Researcher: The target is the polymerase beta domain protein region protein from the Parcubacteria group, possibly a single domain of it: MKIVEIRRKTAPVFEAYNVKFAGLFGSYARGKPGTRSDIDIAVILGPDADLFDFVGLKLDLRKVLKKPVDLVTYRTMYPYVKRSAKRGMKKLYGQTAH

The starting design is a 94-residue minibinder: SLEEKKEKVKQSLRDFIKELEGNVDFLVEKMKNIFKASSLEEIEEILQIIFVSFFQIEAGKIKVPTEEPTKETLKEIQEKARKLAKEVYKKMQQ

Co-folded model of the target and the binder:
């Protein structure tokens, strides 16, 4: 599954959850996923979103992509993961807060 | 220390679970309206995902190096999720 297809399938879900930003990182962003690789997505949610919205988003992304999704909030990533992710991140939705 | 930070995350998780145990009606509403869950098995699985997600988010907030729960923490999550799912399911049948 290529980034154009991921972007197309996920955009309606990000819109439904009022996502501010979503970025693809990890093996799918590098174009070298294994057959069992998770799709790594970092998000920035709106100010009114809570944990239940986050879990709902994760589950709906898994449905449209039909693959395991590793969803993280941009704010809570470790610094070294954040640096590595930023180097290879591909935008899926919205605009960065930086 | 790292072990102190890990223990703080586990305590935050326990506090969060306790808060939800005291508000089953809130969880019934979430299962119906966000997750569209109706079976005991679905509710249990969703609660496990919620608790793991809470753990990961809290670990990230205080910069714990690993975002995955230990085997012991996962067992606690599973036990608490099962117990709470039974209460939520029972309430949904009323």
């Amino acid at each position: 599954m290529k980034i154009v297809e991921i972007r197309r399938k996920t955009a309606p879900v990000f819109e439904a959850y009022n996502v501010k930003f979503a970025g693809l990182f990890g093996s799918y962003a590098r174009g070298k996923p294994g057959t069992r690789s998770d799709i790594d997505i970092a998000v920035i949610l709106g100010p009114d979103a809570d944990l239940f919205d986050f879990v709902g988003l994760k589950l709906d992304l898994r449905k449209v992509l039909k693959k395991p999704v590793d969803l993280v909030t941009y704010r809570t990533m470790y610094p070294y993961v954040k640096r590595s992710a930023k180097r290879g991140m591909k935008k899926l939705y919205g605009q960065t807060a930086h | 220390s790292l072990e102190e930070k890990k223990e703080k995350v586990k305590q935050s998780l326990r506090d969060f679970i306790k808060e939800l145990e005291g508000n089953v009606d809130f969880l019934v509403e979430k299962m119906k309206n966000i997750f569209k869950a109706s079976s005991l098995e679905e509710i249990e699985e969703i609660l496990q995902i919620i608790f793991v997600s809470f753990f990961q988010i809290e670990a990230g907030k205080i910069k714990v190096p690993t975002e995955e729960p230990t085997k012991e923490t996962l067992k606690e999550i599973q036990e608490k999720a099962r117990k709470l799912a039974k209460e939520v399911y029972k309430k949904m049948q009323q």

Where do they meet?

Modeller: All structures and outcomes here are computed predictions of the interface, not measurements. The binder's three helices gather around a helical, hydrophobic patch formed by target L51, F52, F54, V55, G56 and L59. A binder loop, residues 64 to 67, lies against target Y78.

Researcher: The first trial is K30->L, in binder helix 2, where the lysine rests against target F52. What happens?

Modeller: The modelled interface deteriorates sharply, and the binder has no reliable placement. Lysine may suit this spot because its carbon chain can cover the ring while its charged tip stays in water, which leucine cannot imitate.

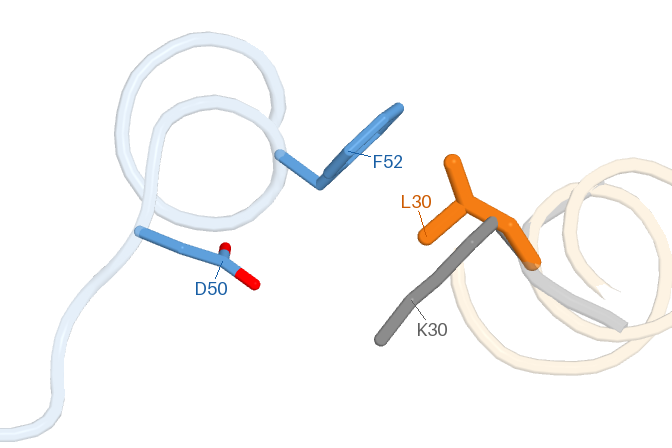
Binder K30->L is overlaid on the earlier design's pose, with the old side chain gray, the new one orange, and target D50 and F52 blue. The close-ups each come from a single predicted structure, whose polar contacts are dashed; the description keeps to bonds found in a majority of the models.

Researcher: What about F54->M, in binder helix 3? That phenylalanine touches target L51.

Modeller: The modelled interface is essentially unchanged, so the starting design remains the running best. Methionine still meets target L51, suggesting that this contact does not require a ring.

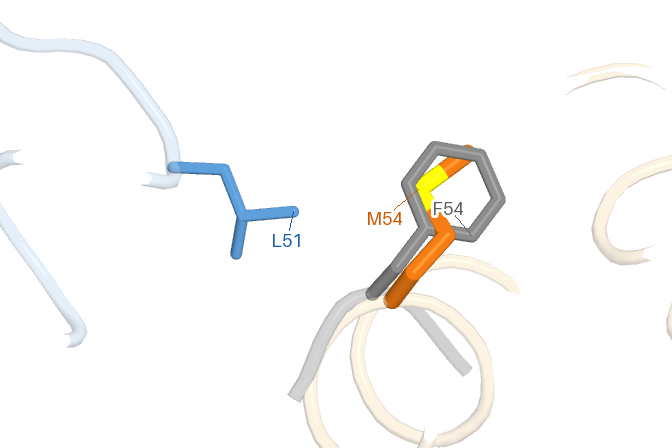
Binder F54->M is shown beside target L51.

Researcher: Next is F16->S + S53->D + P65->I. The original residues, in helix 1, helix 3 and the loop, contact target L51, F54 and Y78 respectively.

Modeller: There is a large deterioration, with no dependable binding arrangement predicted. Removing a ring, putting a charge by the hydrophobic patch and loosening the loop could each hurt, but their effects cannot be separated.

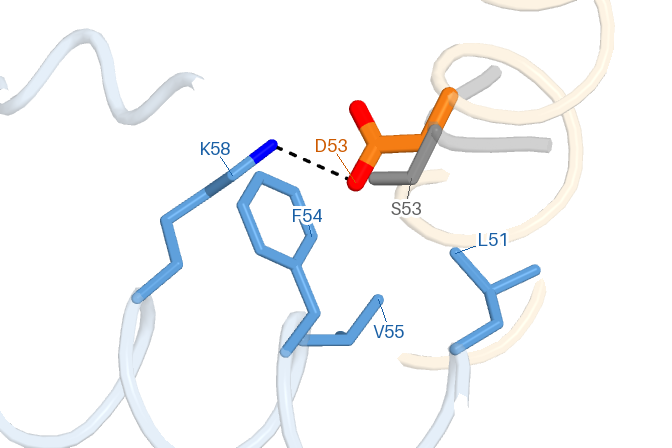
Binder S53->D appears with target L51, F54, V55 and K58.

Researcher: And I50->M? This helix 3 isoleucine sits against target L51, F52 and V55.

Modeller: The modelled interface holds about level, and the mutation is not kept. Methionine reaches the same residues and seems an adequate substitute, although binder I49 loses its contact with target V55.

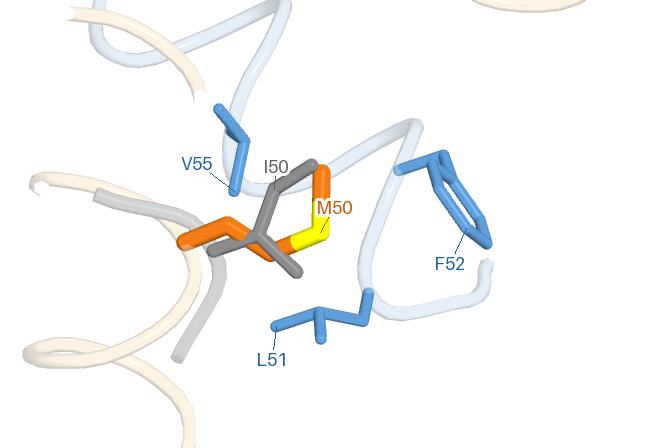
Binder I50->M is shown among target L51, F52 and V55.

Researcher: How does F35->D + P65->V + E67->L fare? Binder F35, in helix 2, covers target F52, V55, G56 and L59, while both loop residues touch target Y78.

Modeller: The modelled interface deteriorates greatly, leaving the binder's position uncertain. Trading a broad hydrophobic contact for a charged aspartate is a plausible cause, though the loop mutations may contribute too.

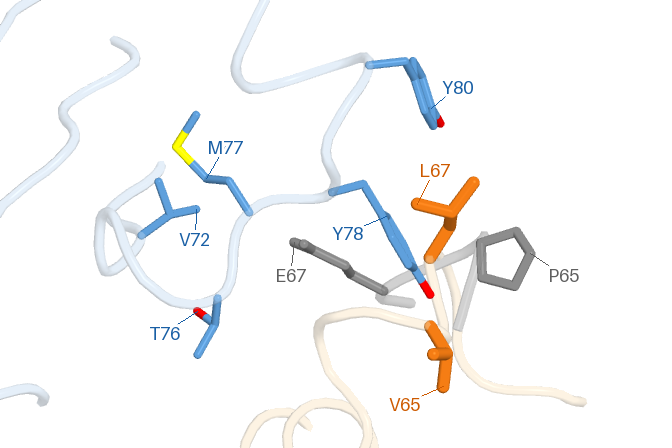
Binder E67->L and P65->V are overlaid on the earlier pose, near target T76, M77, Y78 and Y80.

Researcher: What does I50->F do, at the isoleucine contacting target L51, F52 and V55?

Modeller: It causes a steep deterioration, and no trustworthy complex emerges. Since methionine is tolerated, the likely problem is shape: a rigid ring may not fit where a flexible chain can.

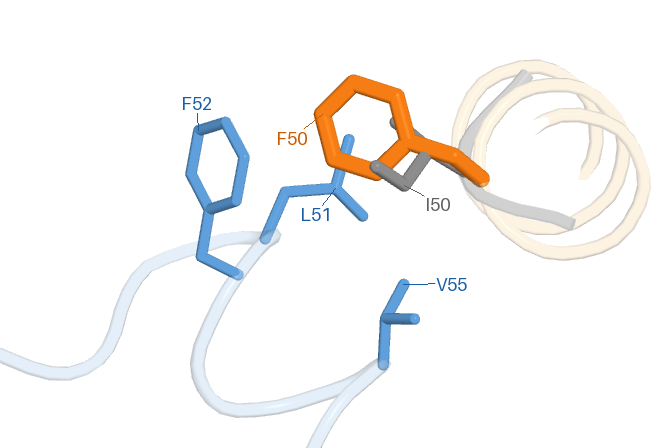
Binder I50->F is drawn with target L51, F52 and V55.

Researcher: Then comes Q56->R, in helix 3. The glutamine has no consistent contact with the target.

Modeller: The modelled interface improves, and this becomes the running best. The arginine forms a salt bridge with D70, on a target strand. Its length and positive charge probably let it reach a partner beyond the hydrophobic patch without giving up an existing contact.

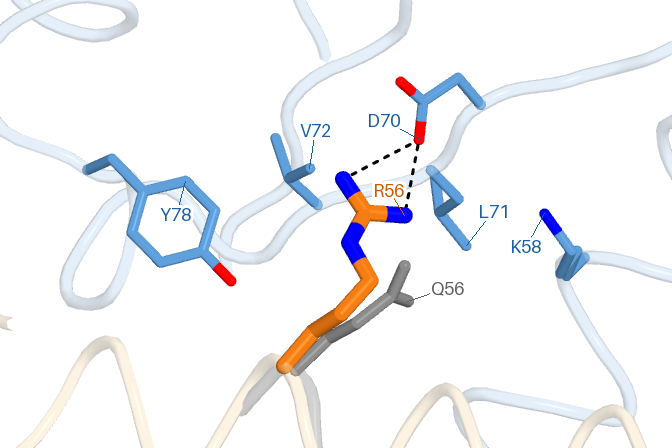
Binder Q56->R is shown with target K58, D70, L71, V72 and Y78.

Researcher: With binder R56 carried forward, what about S53->W? The serine lies against target F54.

Modeller: A large deterioration follows. Tryptophan still touches target F54, so the contacts alone do not explain it. Such a bulky side chain may keep helix 3 from settling closely onto the target.

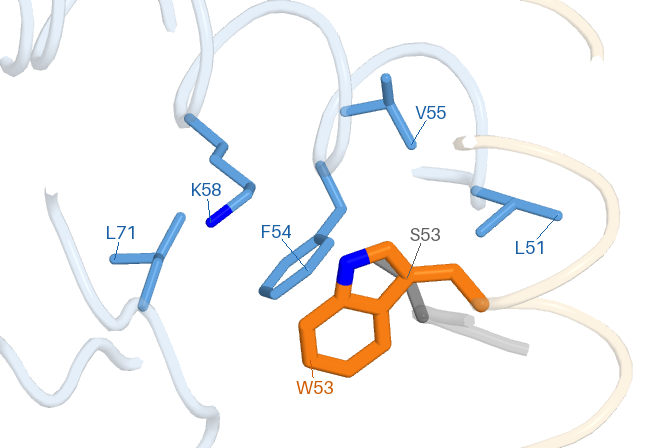
Binder S53->W appears among target L51, F54, V55, K58 and L71.

Researcher: Next is L27->A + A59->E + E68->M. In the running best, L27 in helix 2 grazes target F52, A59 in helix 3 contacts target Y78, and loop residue E68 has no regular partner.

Modeller: The modelled interface deteriorates severely, and the binder cannot be placed with confidence. Glutamate might crowd target Y78, or alanine might leave a gap near target F52, but no single mutation can be blamed.

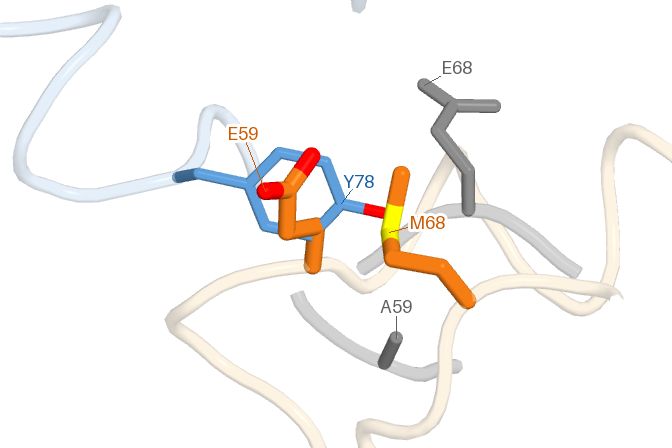
Binder E68->M and A59->E are overlaid on the earlier pose beside target Y78.

Researcher: What about L27->F alone, at that leucine on the fringe of target F52?

Modeller: The modelled interface deteriorates, even though the new ring makes fuller contact with target F52. Accommodating it may disturb the binder's neighbouring side chains. More contact at one position need not make a better interface overall.

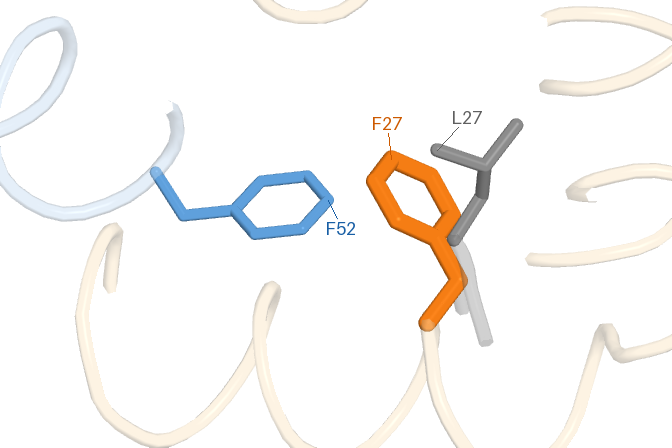
Binder L27->F is shown next to target F52.

Researcher: And F35->Y, at the helix 2 ring that covers target F52, V55, G56 and L59?

Modeller: This improves the modelled interface and joins R56 in the running best. Tyrosine keeps those contacts and adds a hydrogen bond to the backbone of target F52, a residue that binder F16 now touches too. The gain probably comes from adding a polar anchor while preserving the ring's fit.

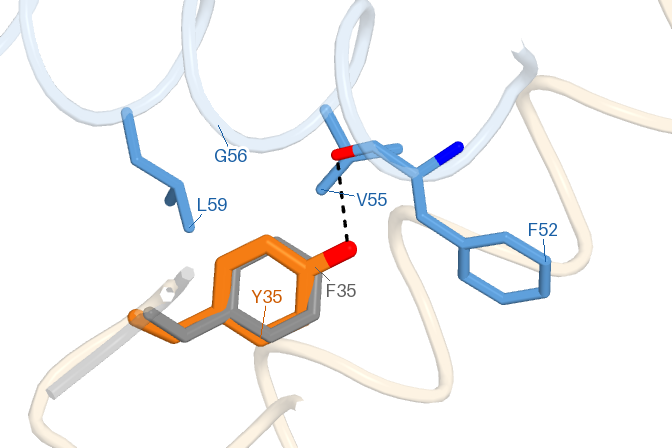
Binder F35->Y is drawn with target F52, V55, G56 and L59.

Researcher: What does binder F54->Y do, where the phenylalanine meets target L51?

Modeller: It makes no appreciable difference and is not carried forward. Tyrosine maintains the contact with target L51, while binder E67 loses touch with target Y78. Here the hydroxyl finds no hydrogen-bond partner on the target, which may be why it adds nothing.

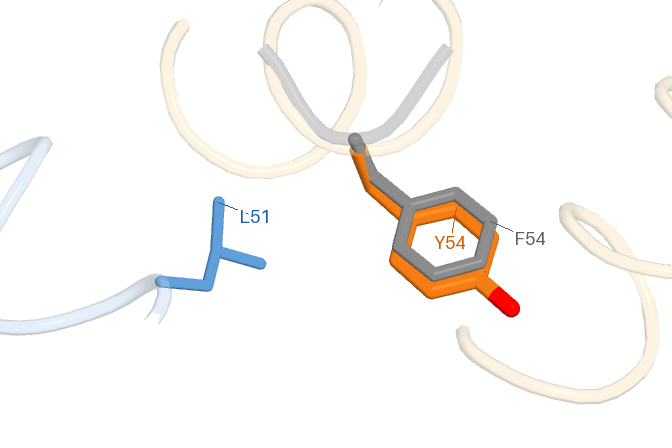
Binder F54->Y appears beside target L51.

Researcher: Next is P65->W, at the loop proline resting on target Y78.

Modeller: The modelled interface deteriorates drastically, with no convincing placement for the binder. Proline restricts the backbone and may hold the loop in a shape that suits target Y78. Either losing that restraint or adding so much bulk could be responsible.

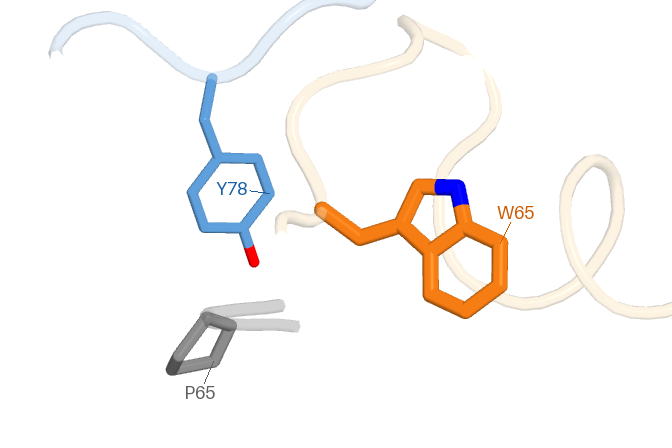
Binder P65->W is overlaid on the earlier pose near target Y78.

Researcher: How about binder F54->E, again at the phenylalanine against target L51?

Modeller: The deterioration is large. Glutamate only brushes target L51, and binder F16 loses target F52, although binder I50 and I57 pick up contacts with target L51 and T76 respectively. With methionine and tyrosine both tolerated, the position appears to need a sizeable nonpolar surface, which glutamate lacks.

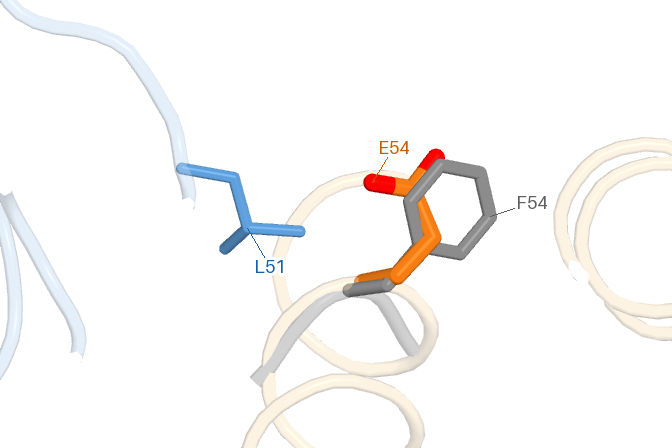
Binder F54->E is shown with target L51.

Researcher: Then there is S12->K + I34->K + T70->E. Binder I34, in helix 2, lightly touches target F52. Neither S12 in helix 1 nor T70 in a loop has a lasting target contact.

Modeller: The modelled interface improves, and all three mutations enter the running best. Binder K34 lies against target F52 and D53 and forms a salt bridge with that aspartate. Binder K12 and E70 have no steady partners on the target, and E67 loses target Y78. K34 is the likeliest contributor, pairing its carbon chain with a ring and its tip with an acid, but no trial isolates it.

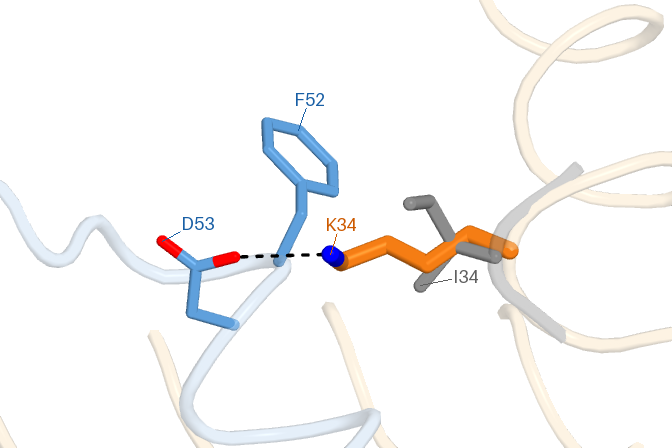
Binder I34->K is drawn with target F52 and D53.

Researcher: On this background, what does binder F54->M do? The phenylalanine still contacts target L51.

Modeller: The modelled interface stays much the same, so the running best keeps phenylalanine. Methionine preserves the contact with target L51, while binder K30 loses target F52. As before, a flexible hydrophobic chain seems able to stand in for the ring.

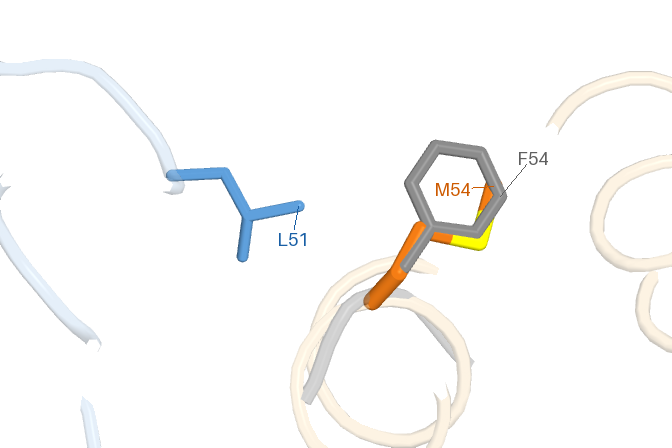
Binder F54->M appears next to target L51.

Researcher: And I49->E? This helix 3 isoleucine lies against target V55 and K58.

Modeller: The modelled interface deteriorates, and the mutation is dropped. Glutamate keeps both contacts and forms salt bridges with target K58 and R62, but binder R56 now sits close to the similarly charged target K58. That repulsion, or the cost of putting a charge beside target V55, may outweigh the new pairings.

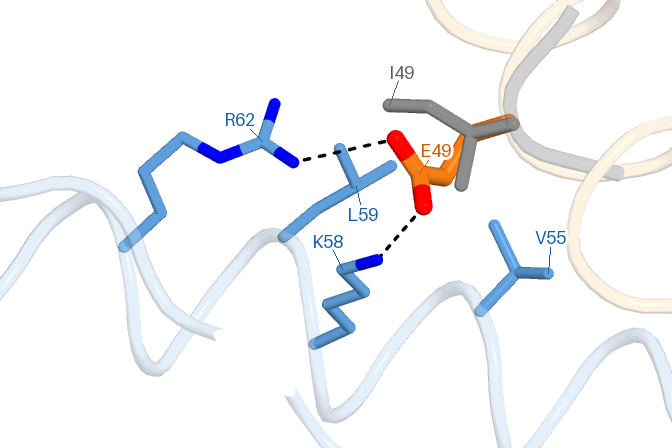
Binder I49->E is shown with target V55, K58, L59 and R62.

Researcher: Which design is best overall?

Modeller: It is the one carrying S12->K + I34->K + F35->Y + Q56->R + T70->E: SLEEKKEKVKQKLRDFIKELEGNVDFLVEKMKNKYKASSLEEIEEILQIIFVSFFRIEAGKIKVPTEEPEKETLKEIQEKARKLAKEVYKKMQQ

Its modelled interface is greatly improved over the start and is predicted with confidence.

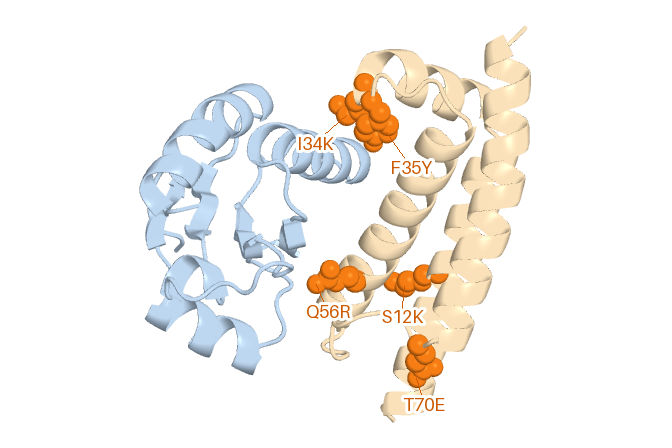
The whole final complex shows the target in pale blue and the binder in pale orange, with side chains that differ from the start as orange spheres.

Researcher: What does this target want from a binder?

Modeller: The predictions favor a closely fitted hydrophobic centre over target L51, F52, F54, V55 and L59. On the binder, that means tyrosine at 35, for both its ring and its hydrogen bond, and isoleucine or methionine at 50. Binder position 54 accepts phenylalanine, tyrosine or methionine. Small serine is preferred to tryptophan at 53, and so is proline at 65, facing target Y78. Binder F16, F26, I46 and I57 also line the interface, though none is tested alone.

Around that centre, the predictions favor long, positive binder side chains: arginine at 56 for target D70, lysine at 30 against target F52, and probably lysine at 34 for target D53. Binder E45 also pairs with target R62, but its contribution is untested.

They disfavor phenylalanine at binder positions 27 and 50, leucine at 30, and glutamate in place of the hydrophobic residues at 49 and 54. New polar contacts appear most useful when they leave the hydrophobic fit intact.